# Editing a helical minibinder against phenol hydroxylase P5 protein

A lone tryptophan marked the binding site on the target, phenol hydroxylase P5 protein from Pseudomonadota. It lay on a strand, in a surface that mixed hydrophobic side chains with positively charged ones. All structures and outcomes described here were computed, and no affinity was measured.

Target sequence: MAWIFYSDGKLNLHKFYLHQQETLLAGLLRVGIKARFECRQGYCGVCKVKYRALNAKTRLNYTLSPLVMLAEDELLPCCCRVQGALVIKTAVTQADS

Starting binder, 91 residues: QEVVNTIKEYVQWIREQIRQGYLSDSEIDDDIDNVINLLKIMIEISRKYGEKSISIRRIRIIIMIMEMMHTMSPREQIRSLREVIQLLNQL

The two are predicted to dock like this:
């Protein structure tokens, strides 16, 4: 299980608890956040967000190996489970793709 | 600001968890580190947007208090978290 903090791009920060078996995208959608996605399988990169782990015990567990290039501060919510705590630094806004 | 309220709510939750004895020493340390890093992110956001409504100096004071909590007993942590909450209210 994990604490997920996220920015709405207006200097607001929100939080929710991510269940152990949820991908980050599933958790975002569950709490009513409109996140960008298309493939849900890690190859298109549409869901890519910037993040920061909040402690040294935070782990990202990918259910599928990402096929796109990811920087150290990037993750794909659609295929990633989280242990620990992190902040999504990319504003989570509606995507029309 | 709502970012301060979210961090304050989390700190209040941590304090109550410690009071109830629900957290191990390791879990307490993890939650303290989470708050420290959230506050550092607040500083980064404030600098990026040139936001002057958020006092970076006061945030740094709160970070210093949180860092000292790693060496405190749970009773001392509960007292110090009360002070952190008061400082967050002044932002």
């Amino acid at each position: 299980m994990a604490w997920i903090f996220y920015s709405d791009g207006k200097l607001n920060l929100h939080k929710f608890y991510l269940h152990q078996q949820e991908t980050l995208l599933a958790g975002l959608l569950r709490v009513g956040i409109k996140a960008r996605f298309e493939c849900r399988q890690g190859y298109c990169g549409v869901c890519k967000v910037k993040y920061r782990a909040l402690n040294a015990k935070t782990r990202l567990n990918y259910t599928l190996s990402p096929l796109v290039m990811l920087a150290e501060d990037e993750l794909l919510p659609c295929c990633c489970r989280v242990q620990g705590a992190l902040v999504i630094k990319t504003a989570v806004t509606q995507a029309d793709s | 600001q709502e970012v301060v309220n979210t961090i304050k709510e989390y700190v209040q939750w941590i304090r109550e968890q410690i009071r109830q004895g629900y957290l191990s020493d390791s879990e307490i340390d993890d939650d303290i580190d989470n708050v420290i890093n959230l506050l550092k992110i607040m500083i980064e956001i404030s600098r990026k947007y040139g936001e002057k409504s958020i006092s970076i100096r006061r945030i740094r004071i709160i970070i210093m208090i949180m860092e000292m909590m790693h060496t405190m007993s749970p009773r001392e942590q509960i007292r110090s978290l009360r002070e952190v909450i008061q400082l967050l209210n002044q932002l």

Helix 1 of the binder lay against target Trp3, Phe5 and the stretch from Asn12 to Lys15. Helix 2 ran from target Lys57 past Leu54 and Arg52 to Leu11. Each round made one edit to the best design so far and was judged against that design.

## Round 1: p.Asp30Gly

In the prediction, p.Asp30Gly appeared detrimental to binding and was dropped. Asp30, in binder helix 2, had rested against target Lys57 and formed a salt bridge with it. The glycine variant could not be placed reliably, but lost packing or a more flexible helix may have been responsible.

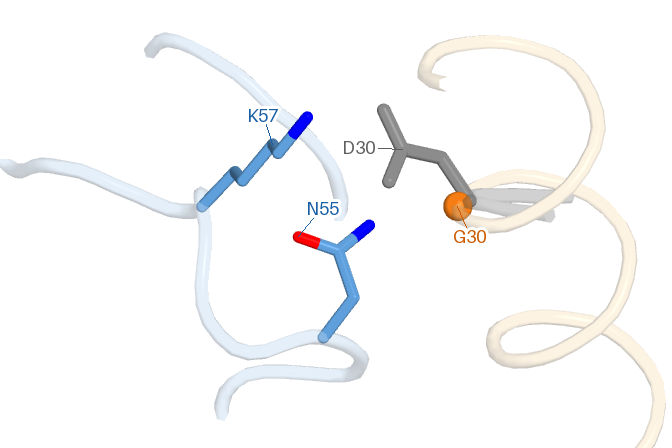
The p.Asp30Gly edit, with the old side chain in gray, the new residue in orange, and target Asn55 and Lys57 in blue. Each close-up shows one of several predicted models, with close polar atoms joined by dashes; the text counts only contacts that most of the models share.

## Round 2: p.Ile59Val

The computed verdict on p.Ile59Val was affinity-neutral, and isoleucine stayed. Neither side chain at this helix 3 position made lasting contact with the target, which probably explained why one carbon fewer mattered so little.

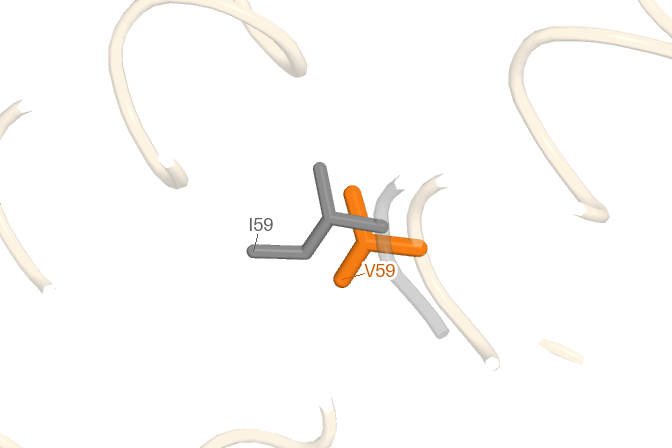
The p.Ile59Val edit, with no target residue near enough to draw.

## Round 3: p.Glu2Asn

With p.Glu2Asn, the binder was predicted to bind far better, and this variant became the best design so far. Glu2, in helix 1, had leaned on target Asn12. The shorter, neutral asparagine kept that contact and added a hydrogen bond to the backbone of target Leu13.

Binder Val3 traded its contact with target Asn12 for packing and a backbone-to-backbone hydrogen bond with target Leu11, which binder Ile54 now touched in place of Tyr49. Asparagine seemed to seat the start of the helix against the target's main chain.

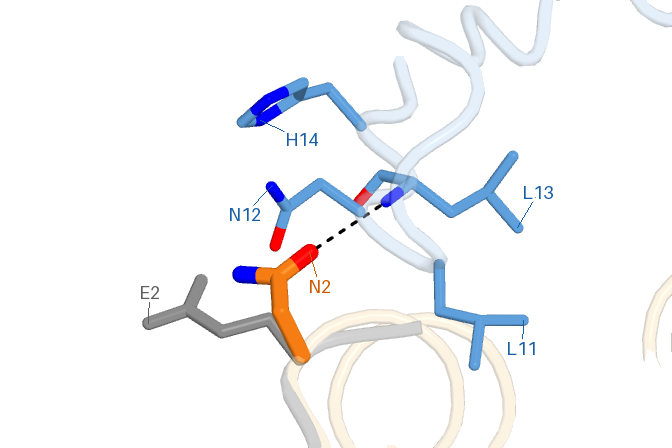
The p.Glu2Asn edit beside target Leu11, Asn12, Leu13 and His14.

## Round 4: p.Ile45Thr

Taken on its own, p.Ile45Thr appeared binding-neutral in the model and was not kept. Ile45, in helix 2, had packed against target Leu11, whereas the smaller, polar threonine found no steady partner. Binder Asn2 also lost its hydrogen bond to target Leu13. The contacts did not explain why these losses were tolerated.

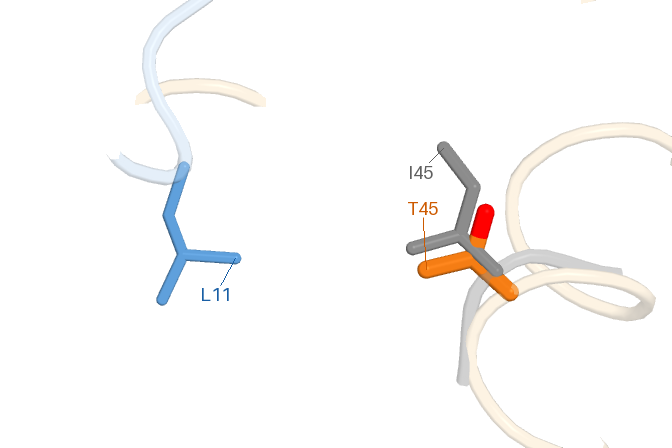
The p.Ile45Thr edit near target Leu11.

## Round 5: p.Asn2Gln

Swapping in p.Asn2Gln gave a weaker predicted binder, so asparagine remained. Glutamine still touched target Asn12 but missed the Leu13 backbone. Binder Val3 shifted back to target Asn12, giving up its hydrogen bond and packing with Leu11, and binder Glu51 also left that leucine. Glutamine is as long as the original glutamate, which suggested that length mattered here beyond the removal of charge.

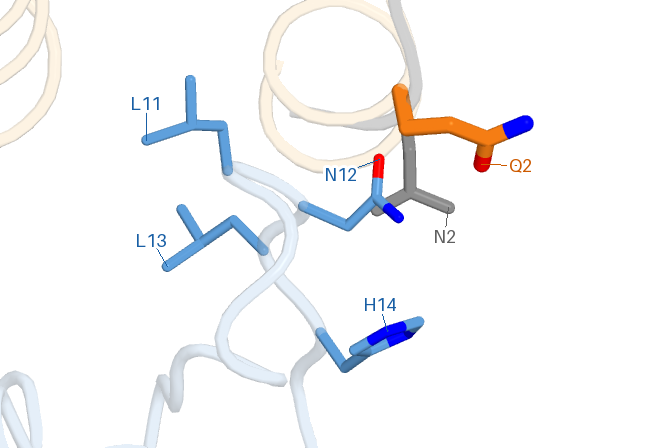
The p.Asn2Gln edit with target Leu11, Asn12, Leu13 and His14.

## Round 6: p.Asn37Tyr

The edit p.Asn37Tyr appeared severely detrimental to predicted binding and was discarded. Asn37, in helix 2, had hydrogen-bonded to the backbone of target Leu54. No trustworthy arrangement emerged for the tyrosine variant, perhaps because the ring was too bulky for this part of the interface.

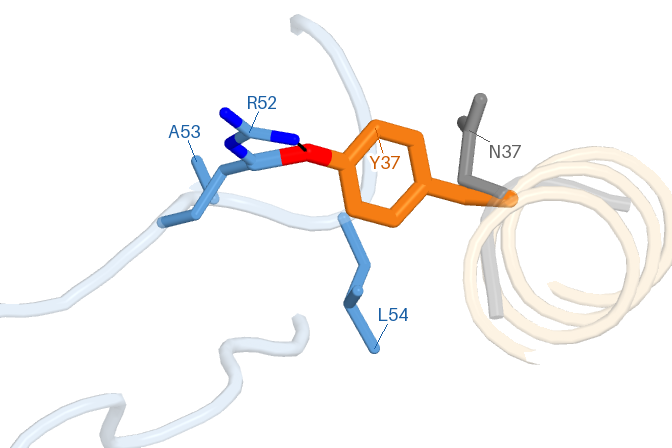
The p.Asn37Tyr edit with target Arg52, Ala53 and Leu54.

## Round 7: p.Glu9Ala

The prediction classed p.Glu9Ala as strongly affinity-reducing, and glutamate was retained. Glu9, in helix 1, had formed a salt bridge with target Lys15, which the short, uncharged alanine scarcely reached. Binder Ile54 also lost contact with target Leu11. The charge pair probably helped anchor helix 1.

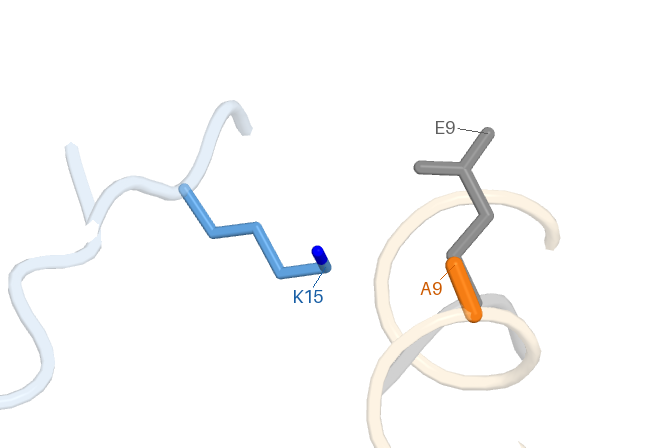
The p.Glu9Ala edit opposite target Lys15.

## Round 8: p.Ser46Val

With p.Ser46Val, the binder was expected to bind better, and the edit was carried forward. Ser46, in helix 2, had made no consistent target contact, and valine only grazed target Leu11.

Elsewhere, binder Ile41 gained packing against target Val87, and binder Tyr49 settled on target Gly9 and hydrogen-bonded to its backbone, while binder Ile54 left target Leu11. The benefit may therefore have been indirect, with the more hydrophobic side chain adjusting how helix 2 lay.

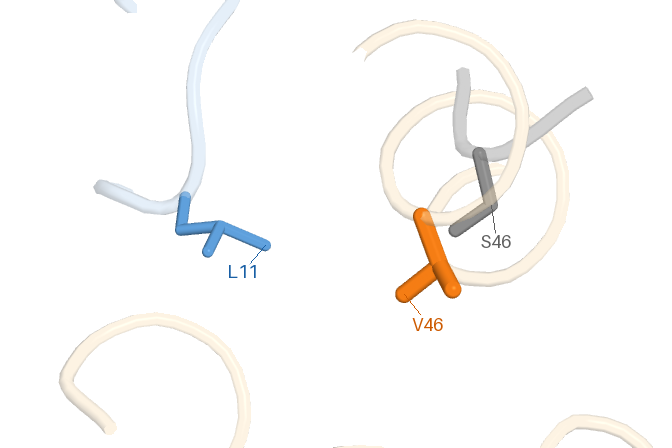
The p.Ser46Val edit near target Leu11.

## Round 9: p.Gln1Asn

By itself, p.Gln1Asn appeared neutral for predicted binding and was set aside. Both amides, in the loop at the binder's amino terminus, merely brushed target Leu11.

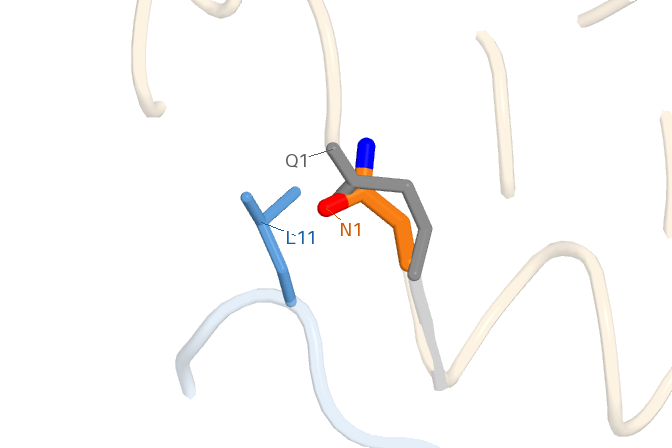
The p.Gln1Asn edit beside target Leu11.

## Round 10: p.Asn37Ile

Swapping in p.Asn37Ile left predicted binding level with the best design so far, which kept asparagine. Isoleucine replaced the hydrogen bond to the target's Leu54 backbone with packing against Arg52 and Leu54, apparently an even trade. Loss of that bond alone was thus unlikely to explain the earlier tyrosine result.

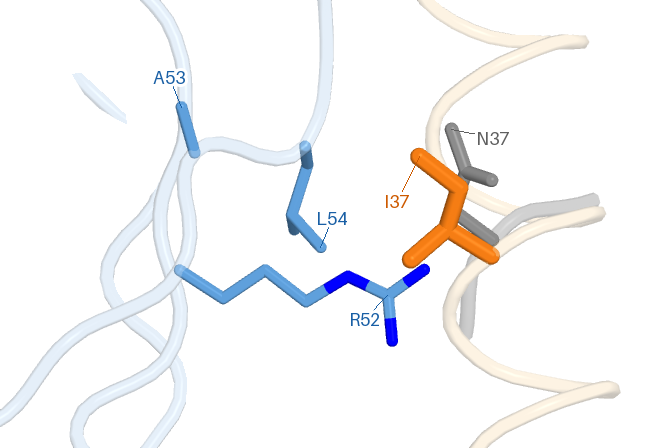
The p.Asn37Ile edit with target Arg52, Ala53 and Leu54.

## Round 11: p.Ile45Met

In the model, p.Ile45Met appeared beneficial to binding and was adopted. Methionine preserved isoleucine's contact with target Leu11 and extended to Asn12. The hydrogen bond from binder Tyr49 moved along the target backbone from Gly9 to Lys10. A long, flexible side chain plausibly reached surface that the branched isoleucine and threonine could not.

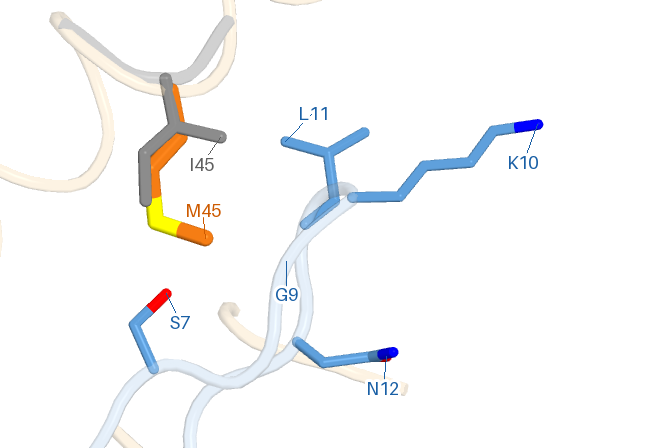
The p.Ile45Met edit with target Ser7, Gly9, Lys10, Leu11 and Asn12.

## Round 12: p.Thr6Tyr

The computed verdict on p.Thr6Tyr was affinity-reducing, so threonine stayed. Thr6, in helix 1, had nestled among target Phe5, Leu13, His14 and Lys15 and hydrogen-bonded to the Leu13 backbone. Tyrosine lost that bond and the His14 contact, bonding to Lys15 instead.

Binder Gln1 and Asn34 gained backbone hydrogen bonds with target Leu13 and Leu54, respectively, and binder Asp33 met target Asn55. However, binder Glu9 lost its salt bridge to target Lys15, and binder Tyr10 came off target Trp3 and Phe5. The large ring seemed to displace helix 1 from more valuable contacts.

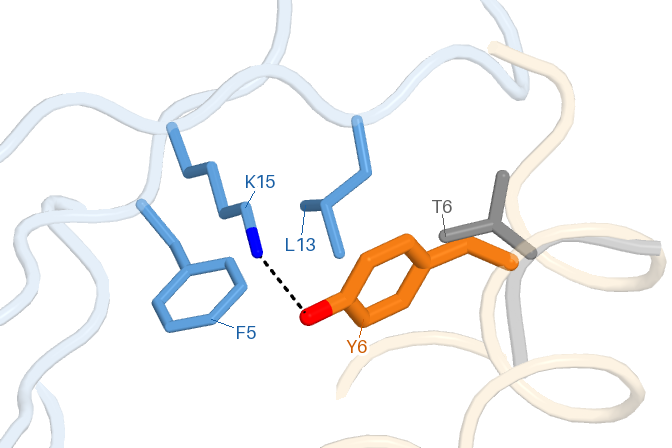
The p.Thr6Tyr edit with target Phe5, Leu13 and Lys15, the old binder overlaid on the new pose.

## Round 13: p.Gln1Asn

When p.Gln1Asn was made in the design carrying Met45, the binder was predicted to bind equally well, and glutamine stayed. Glutamine had hardly touched target Leu11, whereas asparagine packed against it and made a backbone hydrogen bond to target Asn12. Contacts at a mobile chain end may have been worth little.

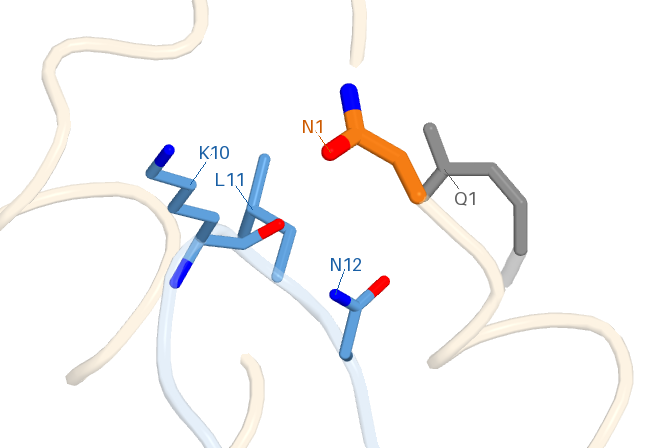
The p.Gln1Asn edit with target Lys10, Leu11 and Asn12.

## Round 14: p.Ile14Phe

Taken alone, p.Ile14Phe appeared binding-neutral in the prediction and was not adopted. Neither residue at this helix 1 position engaged the target steadily. Binder Tyr49 lost its hydrogen bond to target Lys10 without evident cost.

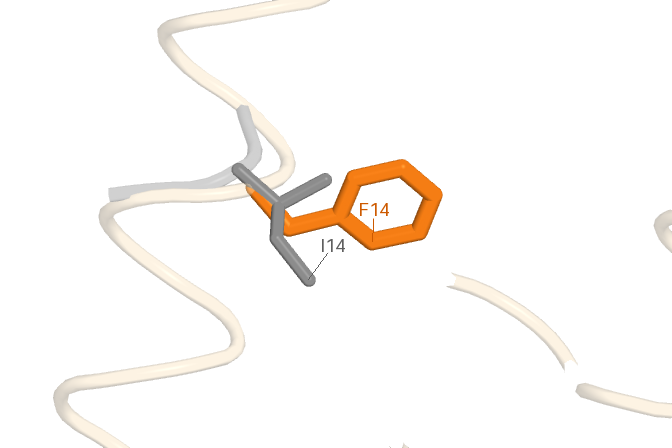
The p.Ile14Phe edit, with no target residue close enough to show.

## Round 15: p.Asp30Asn

Swapping in p.Asp30Asn left modelled binding about the same, and aspartate remained. Asparagine gave up the salt bridge but still lay against target Lys57 and also touched Asn55. Binder Ser26 lost its hydrogen bond to that lysine. The charge therefore looked dispensable, pointing to packing or helix stability as glycine's shortcoming at position 30.

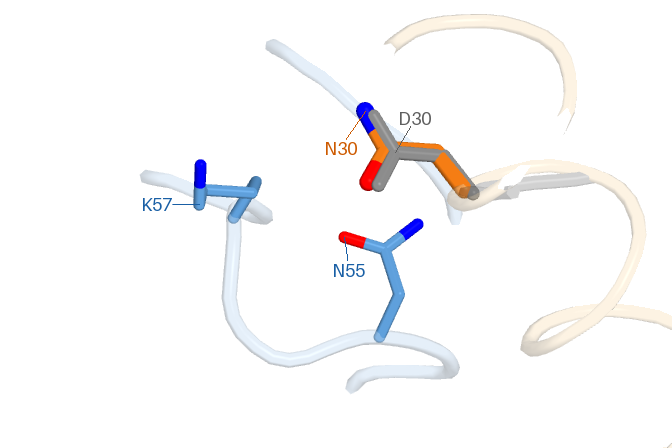
The p.Asp30Asn edit beside target Asn55 and Lys57.

## Round 16: p.Ser26Gly

The edit p.Ser26Gly appeared inconsequential for predicted binding and was left out. Ser26, in helix 2, had hydrogen-bonded to target Lys57, which glycine only skimmed. Water competes for such bonds at an interface's rim, so this one probably contributed little.

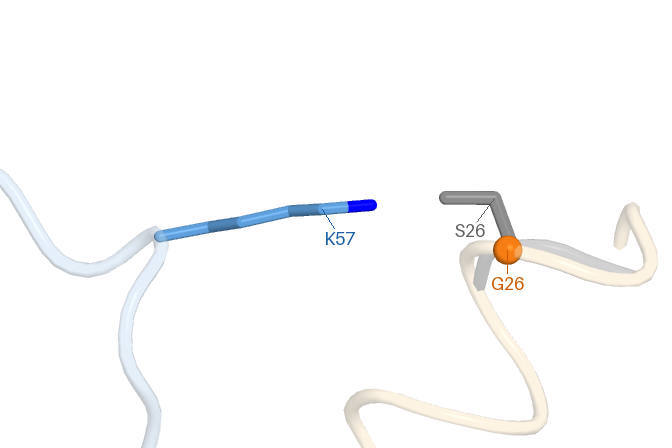
The p.Ser26Gly edit near target Lys57.

## Round 17: p.Tyr49Gln

The prediction classed p.Tyr49Gln as affinity-neutral, and tyrosine was kept. Tyr49, in helix 2, had covered target Gly9 and Lys10 and hydrogen-bonded to the Lys10 backbone. Glutamine bonded to the Gly9 backbone and lay against Lys10 and Leu11, while binder Met45 lost contact with target Asn12. The two ways of holding this loop seemed comparable.

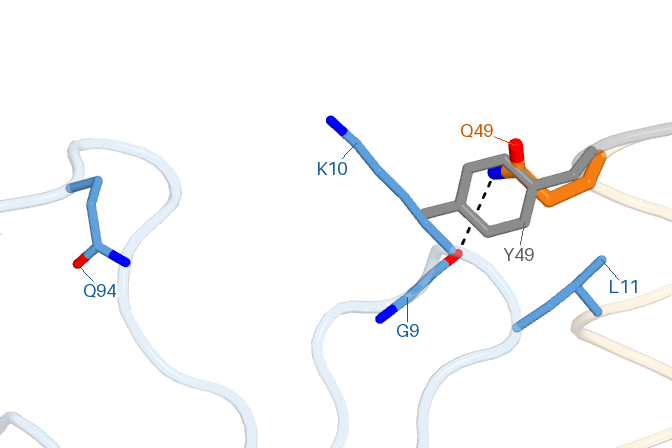
The p.Tyr49Gln edit with target Gly9, Lys10, Leu11 and Gln94.

## The resulting design

The best design overall carried p.Glu2Asn, p.Ser46Val and p.Ile45Met. It was predicted to bind far better than the starting binder, and its interface was modelled with confidence.

Final sequence: QNVVNTIKEYVQWIREQIRQGYLSDSEIDDDIDNVINLLKIMIEMVRKYGEKSISIRRIRIIIMIMEMMHTMSPREQIRSLREVIQLLNQL

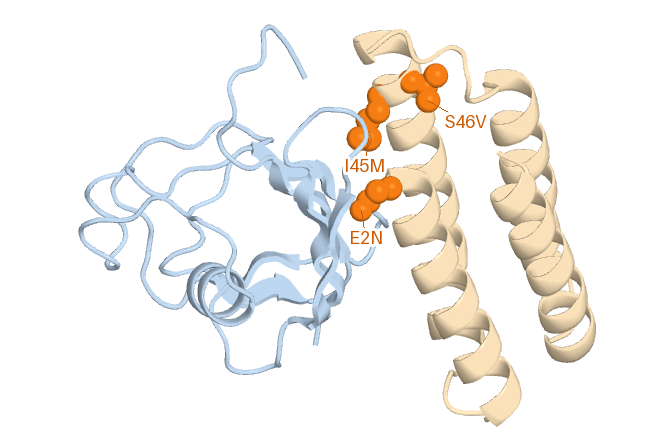
The final complex, with the target in pale blue, the binder in pale orange and the side chains that differ from the start as orange spheres.

## What this target wants from a binder

On helix 1, the predictions favored glutamate at position 9 opposite target Lys15, and a compact, hydrogen-bonding threonine at position 6. Asparagine outperformed longer residues at position 2. It was not itself among the main contacts of the final complex, but the backbone bond that arrived with it, from binder Val3 to target Leu11, persisted. Binder Tyr10 and Trp13 supplied aromatic packing on target Trp3, although neither was edited.

On helix 2, the predictions favored a long hydrophobic methionine at position 45 and a small hydrophobic valine at 46, both near target Leu11. Among unedited binder residues, Leu38 covered target Phe5 and Leu54, Ile41 met target Arg52 and Val87, and Glu44 paired with that arginine. Binder position 37 accepted asparagine or isoleucine, 30 accepted aspartate or asparagine, and 1, 14, 26, 49 and 59 tolerated the alternatives tried.

The predictions argued against bulky tyrosine at binder positions 6 and 37, glycine at 30, a longer side chain at 2, and cutting Glu9 back to alanine.